Substitutions in a nanobody against the Yersinia pestis flavohemoprotein globin domain

A serine in a loop stands apart at this site on the globin domain of Yersinia pestis flavohemoprotein, because every other residue of the site lies in a helix. Those helices present both hydrophobic and charged side chains to the binder, a nanobody. All structures and outcomes here come from a structural model, so they are plausible predictions that no measurement has checked.

Target sequence: MLDTQTIAIVKSTIPLLAATGPKLTAHFYERMFKHHPELKNIFNMSNQSSGDQREALFNAICAYATNIENLAALLPTVERIAQKHTSLNIQPEHYPIVGEHLIATLDELFSPGQAVLDAWAKAYGVLADVFIQRES

Starting nanobody: QVQLVESGGGLVRTGGSLRLSCAASGSVSSDDIFKWYRQAPGLQREWIATILDKDSILYASSVEGRFTGSRENEETVYLYLNNLEPEDTAVYYCEVRLSDTEENYWGQGTQVTVSS

Computed backbone of the complex, before any changes:
């Protein structure tokens, strides 16, 4: 699915993720809701605490990066998330919006270079396709 | 257009401290994001810190606990370097990313040299 170079680049960012913690996902949500206020209703209805939501997303990003070579290990987690997305009426067109702001967040926080941004965009696209297939 | 000037570098002994400053000239706002990087000879540029605002600062693991960033105002950020070691020897660069245009501007750098 993902090539060896993309995997290596994504895994090389794990120390950056460790340095940021939930501040990464806090910036992500702030940026996304600034550009897409309509998504607040979807995400607010799915989480009673913004702190819990930020931490949960951060942990999911870390788990994905750590297990990127073996996505089969993540299938039970993917199924639980897909069921939640369906109950929240998450649509396929939301995934590109999320991806755009995730990549922009990495760029704004770290300026890691185009190779890193491209690797994460490709990795996110694979994950988004899995969710879209499971939710359709 | 924005110009950045770093200052405060110099020669310091192991265990010493320095304060680097980065001053922007031109139109910057509180929403713009400052970053600190360093580049040792022959190595790739290394991200050190990102300063979002006075309360929201991110650090690379290699410097966490020893370096502290701060933002004095819209145009000026600092990097306090403590417990310096010879491997901290590098040219230190400031970058600002304008939130509205997504353009990045870089300073020319300030040299930090840590002697044994």
């Amino acid at each position: 699915m993902l090539d060896t170079q993309t995997i290596a680049i994504v895994k090389s960012t794990i120390p950056l993720l460790a340095a940021t913690g939930p501040k990464l996902t806090a910036h992500f949500y702030e940026r996304m809701f600034k550009h897409h206020p309509e998504l607040k209703n979807i995400f607010n209805m799915s989480n009673q605490s913004s702190g819990d939501q930020r931490e949960a997303l951060f942990n999911a990003i870390c788990a994905y990066a750590t297990n990127i070579e073996n996505l089969a290990a993540l299938l039970p987690t993917v199924e639980r998330i897909a069921q939640k997305h369906t109950s929240l009426n998450i649509q396929p067109e939301h995934y590109p919006i999320v991806g755009e702001h995730l990549i922009a967040t990495l760029d704004e926080l770290f300026s890691p270079g185009q190779a890193v941004l491209d690797a994460w965009a490709k990795a996110y696209g694979v994950l988004a396709d899995v969710f879209i297939q499971r939710e359709s | 257009q924005v110009q950045l000037v770093e200052s405060g570098g110099g020669l310091v002994r192991t265990g010493g401290s320095l304060r680097l400053s980065c001053a922007a000239s031109g139109s910057v706002s509180s929403d713009d994001i400052f970053k600190w990087y360093r580049q040792a000879p022959g190595l790739q540029r290394e991200w050190i810190a990102t300063i979002l605002d006075k309360d929201s600062i991110l650090y690379a693991s290699s410097v966490e606990g020893r370096f502290t960033g701060s933002r004095e105002n819209e145009e000026t950020v600092y990097l306090y370097l403590n417990n310096l070691e010879p491997e901290d020897t590098a040219v230190y660069y400031c970058e600002v990313r304008l939130s509205d245009t997504e353009e990045n501007y870089w300073g020319q750098g300030t040299q930090v040299t840590v002697s044994s």

Residues are numbered sequentially along each chain, not by an antibody scheme. The loop serine is the target's Ser111. Each trial is compared with the reference, the best design up to that point, which at first is the starting nanobody.

Trial 1. The binder takes histidine in place of Asn104, a CDR3 residue that only grazes the target's Ser111. The result is a predicted loss, and the reference stays. The model cannot place the variant on the target with confidence. The ring may be awkward here, but so faint an original contact does little to explain the outcome.

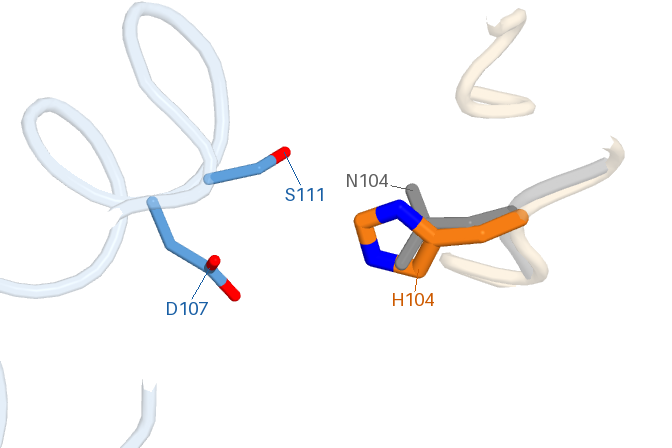
Histidine in place of binder Asn104, laid onto the reference pose near target Asp107 and Ser111, with the old side chain gray, the new one orange and target residues blue. These views use one predicted model apiece and draw its polar contacts as dashes; only those that persist from model to model count as bonds in the text.

Trial 2. Threonine goes in place of Lys35 in CDR1, and aspartate in place of Ile57 in CDR2. Lys35 hydrogen-bonds to the target's Glu108 backbone and Ser111, and lies against Leu109, Phe110 and Ser111. The backbone of Ile57 hydrogen-bonds to target Lys23. The calculation strongly disfavors the pair, and no reliable pose emerges. Threonine is probably too short to reach the lysine's partners, though the aspartate may also contribute.

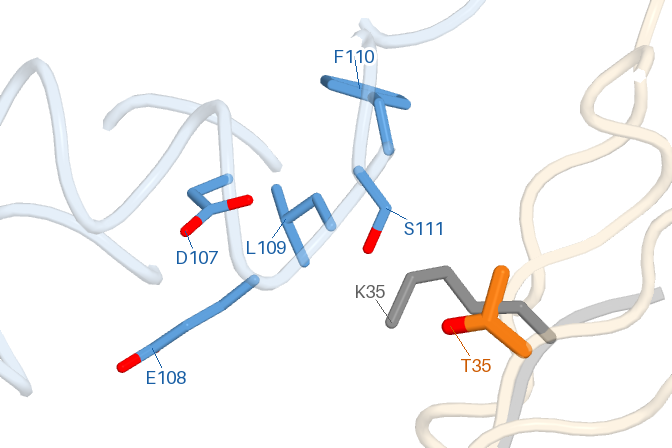
Threonine in place of binder Lys35, with target Asp107, Glu108, Leu109, Phe110 and Ser111.

Trial 3. CDR3 receives histidine in place of Arg97, which forms a salt bridge with target Asp107 and rests against Glu108. This is computed to be favorable and becomes the reference. His97 gives up the salt bridge, but hydrogen-bonds to Glu108 while still resting on it. The binder's Lys35 gains a hydrogen bond to the Asp107 backbone and contact with Glu108, and its framework Trp47 meets Ser111. The compact ring may let neighboring side chains settle better against this helix end.

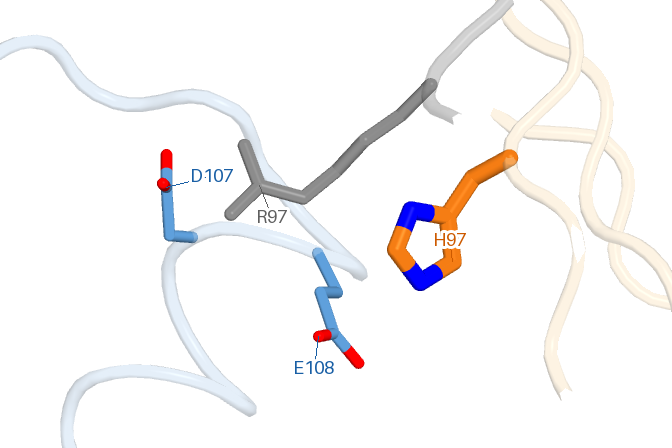
Histidine in place of binder Arg97, with target Asp107 and Glu108.

Trial 4. The substitutions are leucine in place of Thr50 in CDR2 and tyrosine in place of Glu102 in CDR3. Thr50 hydrogen-bonds to and touches target Leu109, bonding through that residue's backbone. Glu102 forms salt bridges with target Arg31 and Lys34 and both touches and hydrogen-bonds to His35, although it sits near the like-charged Glu108. A large predicted loss follows, with no dependable pose. Leucine lacks the hydroxyl and tyrosine lacks the charge, so either could be responsible.

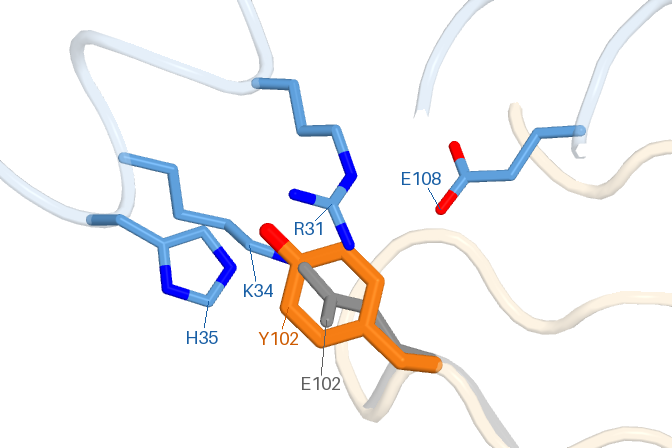
Tyrosine in place of binder Glu102, laid onto the reference pose beside target Arg31, Lys34, His35 and Glu108.

Trial 5. This variant has phenylalanine in place of Leu52, a CDR2 residue lying against target Leu109, and arginine in place of Glu102, the partner of target Arg31, Lys34 and His35. It is computed to be highly unfavorable, and its position on the target is uncertain. Arginine would bring positive charge to an already basic patch, but this trial cannot separate that from the added bulk at position 52.

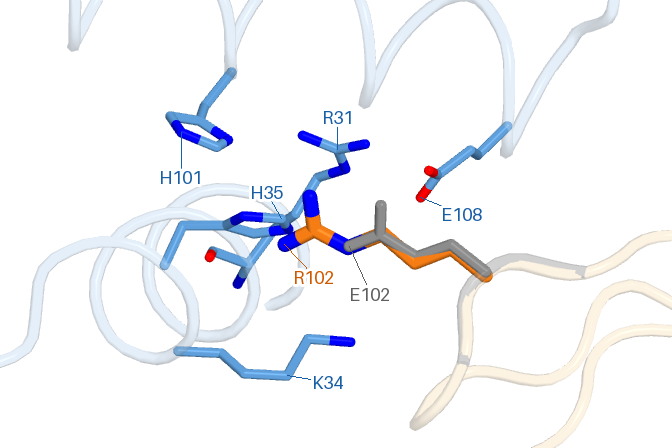
Arginine in place of binder Glu102, laid onto the reference pose among target Arg31, Lys34, His35 and Glu108.

Trial 6. Tyrosine is tried in place of Lys35, which now hydrogen-bonds to target Ser111 and the backbones of Asp107 and Glu108, and also leans on Glu108. The predicted loss is large, and the model finds no convincing arrangement of the complex. Backbone carbonyls at the end of a helix are good partners for an ammonium group. A rigid, neutral ring probably cannot serve them as a flexible lysine does.

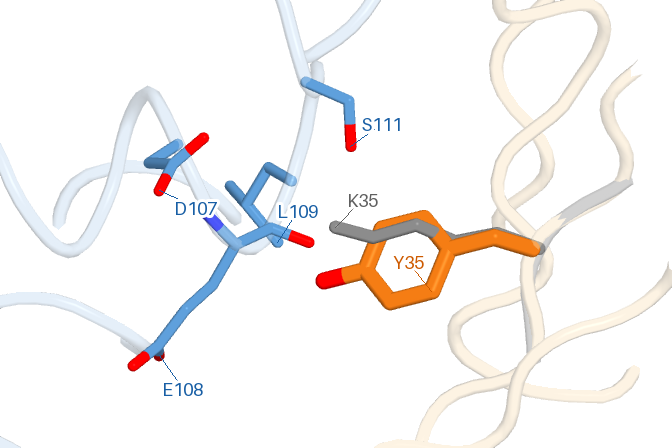
Tyrosine in place of binder Lys35, laid onto the reference pose near target Asp107, Glu108, Leu109 and Ser111.

Trial 7. CDR2 takes threonine in place of Ser56, which touches and hydrogen-bonds to target Lys23. The calculation favors the substitution, and it is carried forward. Thr56 keeps both interactions, while the binder's Leu52 gains contact with Lys23 and its Leu58 with Ala19. The extra methyl group may steady the loop without sacrificing the hydroxyl.

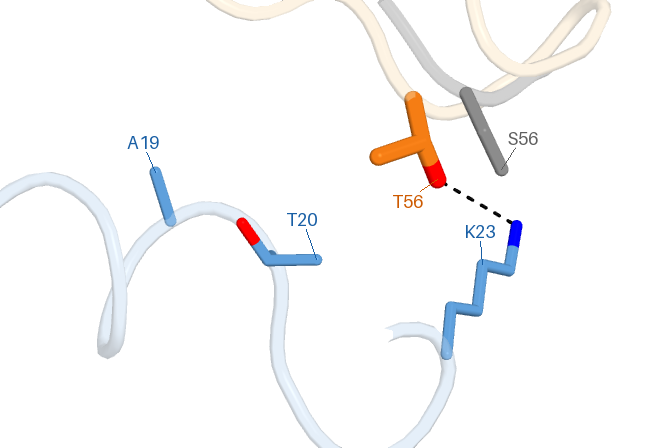
Threonine in place of binder Ser56, with target Ala19, Thr20 and Lys23.

Trial 8. The binder has phenylalanine in place of Leu58, a CDR2 residue nestled against target Ala19, Thr20 and Phe110. This brings a predicted loss. The ring keeps Thr20 and Phe110 but leaves Ala19, and the binder's Trp47 loses contact with target Leu16. A broad, flat side chain seems to fit this hydrophobic patch less well than a branched aliphatic one.

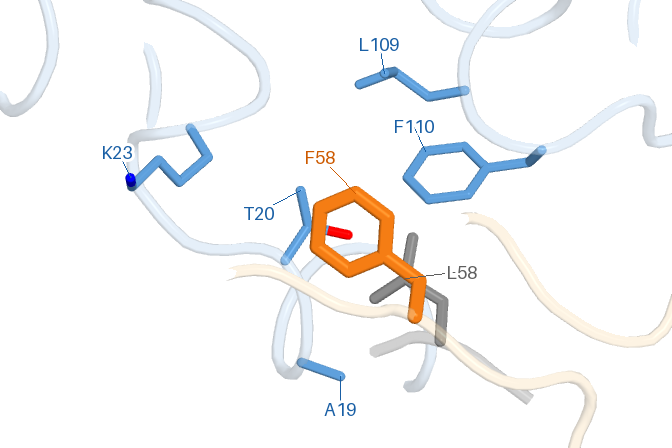
Phenylalanine in place of binder Leu58, with target Ala19, Thr20, Lys23, Leu109 and Phe110.

Trial 9. Isoleucine in place of Thr56 is combined with arginine in place of Glu102. Thr56 touches and hydrogen-bonds to target Lys23, and Glu102 engages target Arg31, Lys34 and His35. The combination is heavily disfavored by the calculation and yields no trustworthy pose. Charge reversal at 102 is again a suspect, but isoleucine also removes a hydroxyl, so the cause remains open.

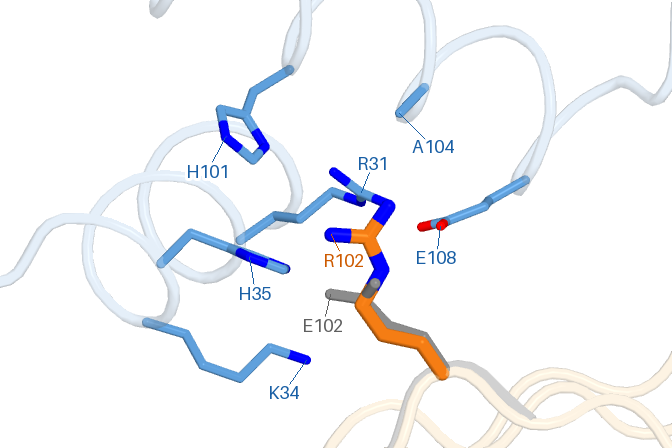
Arginine in place of binder Glu102, laid onto the reference pose with target Arg31, Lys34, His35 and Glu108 nearby.

Trial 10. Arginine goes in place of Leu58, whose target neighbors are Ala19, Thr20 and Phe110. The outcome is a large predicted loss. Arg58 lies against Leu16, Ala19 and Phe110 and hydrogen-bonds to the Ala19 backbone, but no longer touches Thr20. The new bond probably cannot repay the cost of putting a charge on a mostly hydrophobic surface.

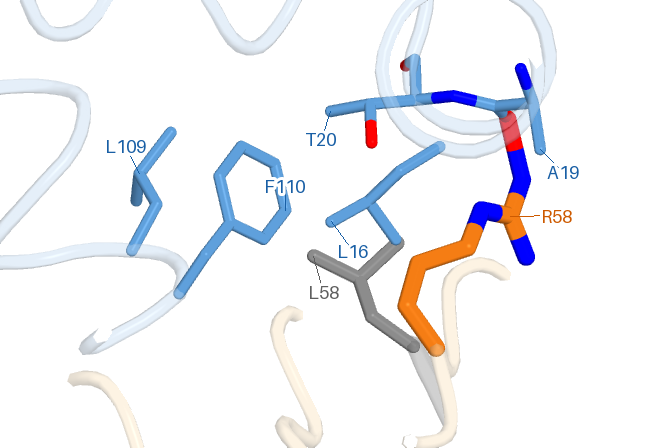
Arginine in place of binder Leu58, with target Leu16, Ala19, Thr20, Leu109 and Phe110.

Trial 11. CDR2 receives tyrosine in place of Asp53 and phenylalanine in place of Leu58. Asp53 forms a salt bridge with target Lys23, and Leu58 sits on Ala19, Thr20 and Phe110. Together they are computed to be unfavorable. Tyr53 has no lasting target contact, while Phe58 touches Thr20, Lys23, Leu109 and Phe110. Target Lys23 loses its contact with binder Leu52 and its hydrogen bond to Thr56, but gains one to the Ile57 backbone. Target Lys34 trades a hydrogen bond to the binder's Ser99 backbone for a salt bridge with Asp100, and binder Ile33 meets Glu108. Since Phe58 alone gives a predicted loss, the tyrosine's share is unclear.

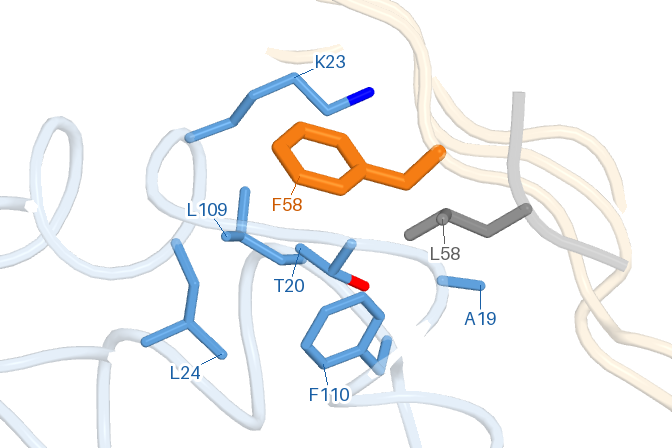
Phenylalanine in place of binder Leu58, with target Ala19, Thr20, Lys23, Leu24, Leu109 and Phe110.

Trial 12. Phenylalanine in place of Leu52 is now the only substitution, at a position that touches target Lys23 and Leu109. The calculation strongly disfavors it. Phe52 reaches the same residues, but the binder's Thr56 loses its hydrogen bond to Lys23. The larger ring may crowd that lysine, and it could by itself account for the predicted loss in trial 5.

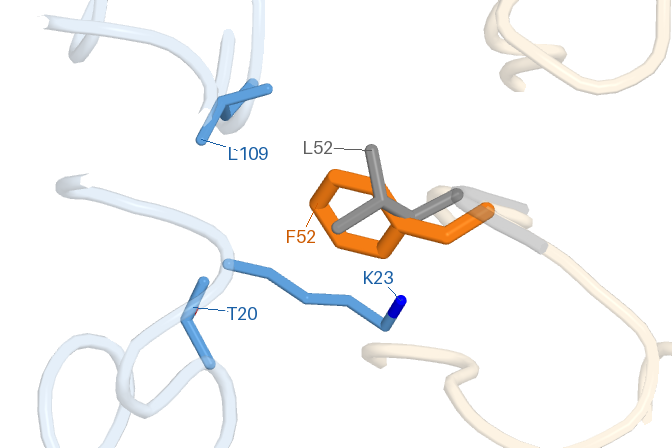
Phenylalanine in place of binder Leu52, with target Thr20, Lys23 and Leu109.

Trial 13. The binder takes valine in place of Thr50, which hydrogen-bonds to the backbone of target Leu109. A large loss is predicted. Val50 only brushes Leu109. The binder's Trp47 comes away from target Leu16 and Phe110 and its Lys35 stops leaning on Glu108, although Leu58 gains contact with Leu16. Valine has nearly the shape of threonine, so the missing hydroxyl is the likely cause, an explanation that also fits the leucine in trial 4.

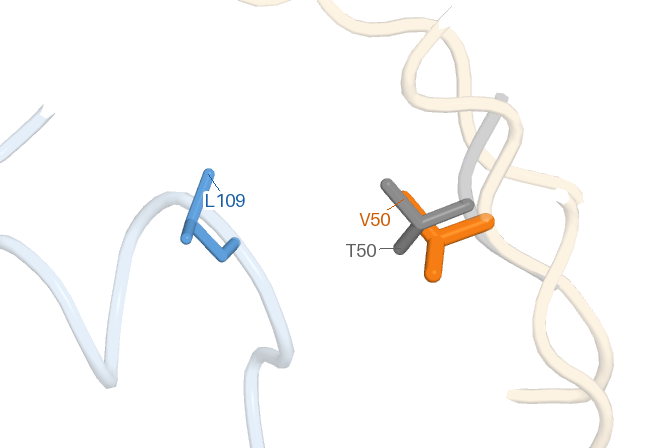
Valine in place of binder Thr50, beside target Leu109.

Trial 14. Phenylalanine in place of Ile33 in CDR1 accompanies isoleucine in place of Leu58. Ile33 makes only glancing contact with target His27, Glu108 and Leu109, while Leu58 lies on Ala19, Thr20 and Phe110. The pair gives a predicted gain and becomes the reference. Phe33 sits firmly against the residues that Ile33 skimmed, and Ile58 keeps the leucine's partners, though binder Lys35 no longer leans on Glu108. The ring plausibly fills spare room, but neither substitution is tested alone, so neither can take the credit.

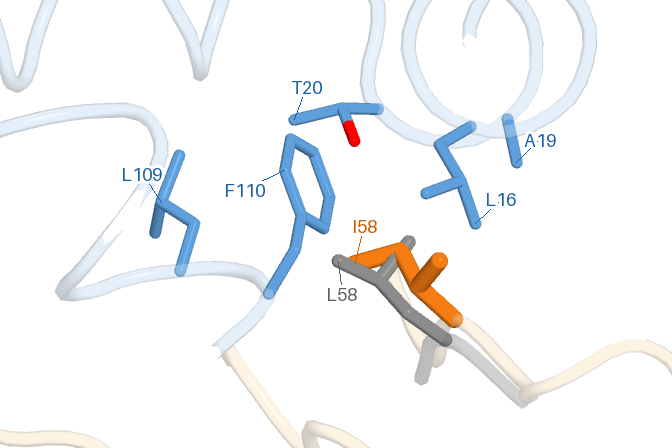
Isoleucine in place of binder Leu58, with target Leu16, Ala19, Thr20, Leu109 and Phe110.

Trial 15. Serine in place of Thr56 and arginine in place of His97 restore the starting residues at these positions. Thr56 touches and hydrogen-bonds to target Lys23, and His97 does the same with Glu108. The reversal is computed to be highly unfavorable. Ser56 still touches Lys23 but without the hydrogen bond, and binder Ile58 loses contact with Ala19. Arg97 rests on Glu108 and forms a salt bridge with it, yet lies close to the target's positive Arg31. Both substitutions may contribute, in line with trials 3 and 7.

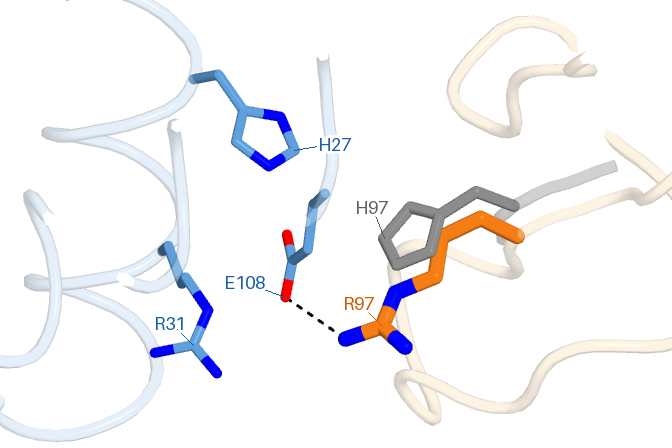
Arginine in place of binder His97, with target His27, Arg31 and Glu108.

The best design overall comes from trial 14 and carries Phe33, Thr56, Ile58 and His97. It is a large predicted gain over the starting nanobody, and its interface is modelled with confidence.

Final nanobody: QVQLVESGGGLVRTGGSLRLSCAASGSVSSDDFFKWYRQAPGLQREWIATILDKDTIIYASSVEGRFTGSRENEETVYLYLNNLEPEDTAVYYCEVHLSDTEENYWGQGTQVTVSS

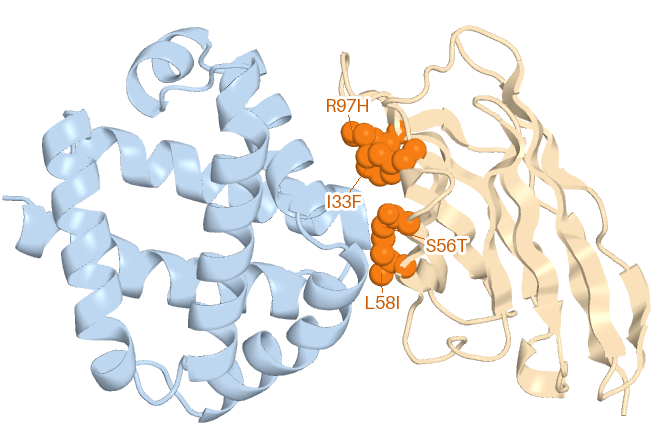
The whole final complex, with the target pale blue, the binder pale orange and the side chains that differ from the start as orange spheres.

The predictions favor precise polar partners for the target's stretch from Glu108 to Ser111. On the binder, these are a lysine at 35 for the Glu108 backbone and Ser111, a threonine hydroxyl at 50 for the Leu109 backbone, and histidine over arginine at 97 for Glu108. Framework Tyr37 also hydrogen-bonds to Ser111 and Trp47 covers Leu16 and Phe110, though neither is varied.

For the target's Ala19, Thr20 and Phe110, the predictions favor a branched aliphatic residue at binder position 58. Around target Lys23 they favor leucine at 52 and threonine at 56, with Asp53 supplying a salt bridge. Phenylalanine at 33 fits against target His27, Glu108 and Leu109, with the caveat that it arrives together with Ile58. An acidic residue at 102 appears to suit target Arg31, Lys34 and His35, although it is only ever replaced alongside another substitution.

The calculation disfavors tyrosine at binder position 35, loss of the hydroxyl at 50, phenylalanine at 52 or 58, arginine at 58 and histidine at 104. On this target, a larger side chain or an extra polar contact is no guarantee of a predicted gain, especially where it disturbs the contacts of its neighbors.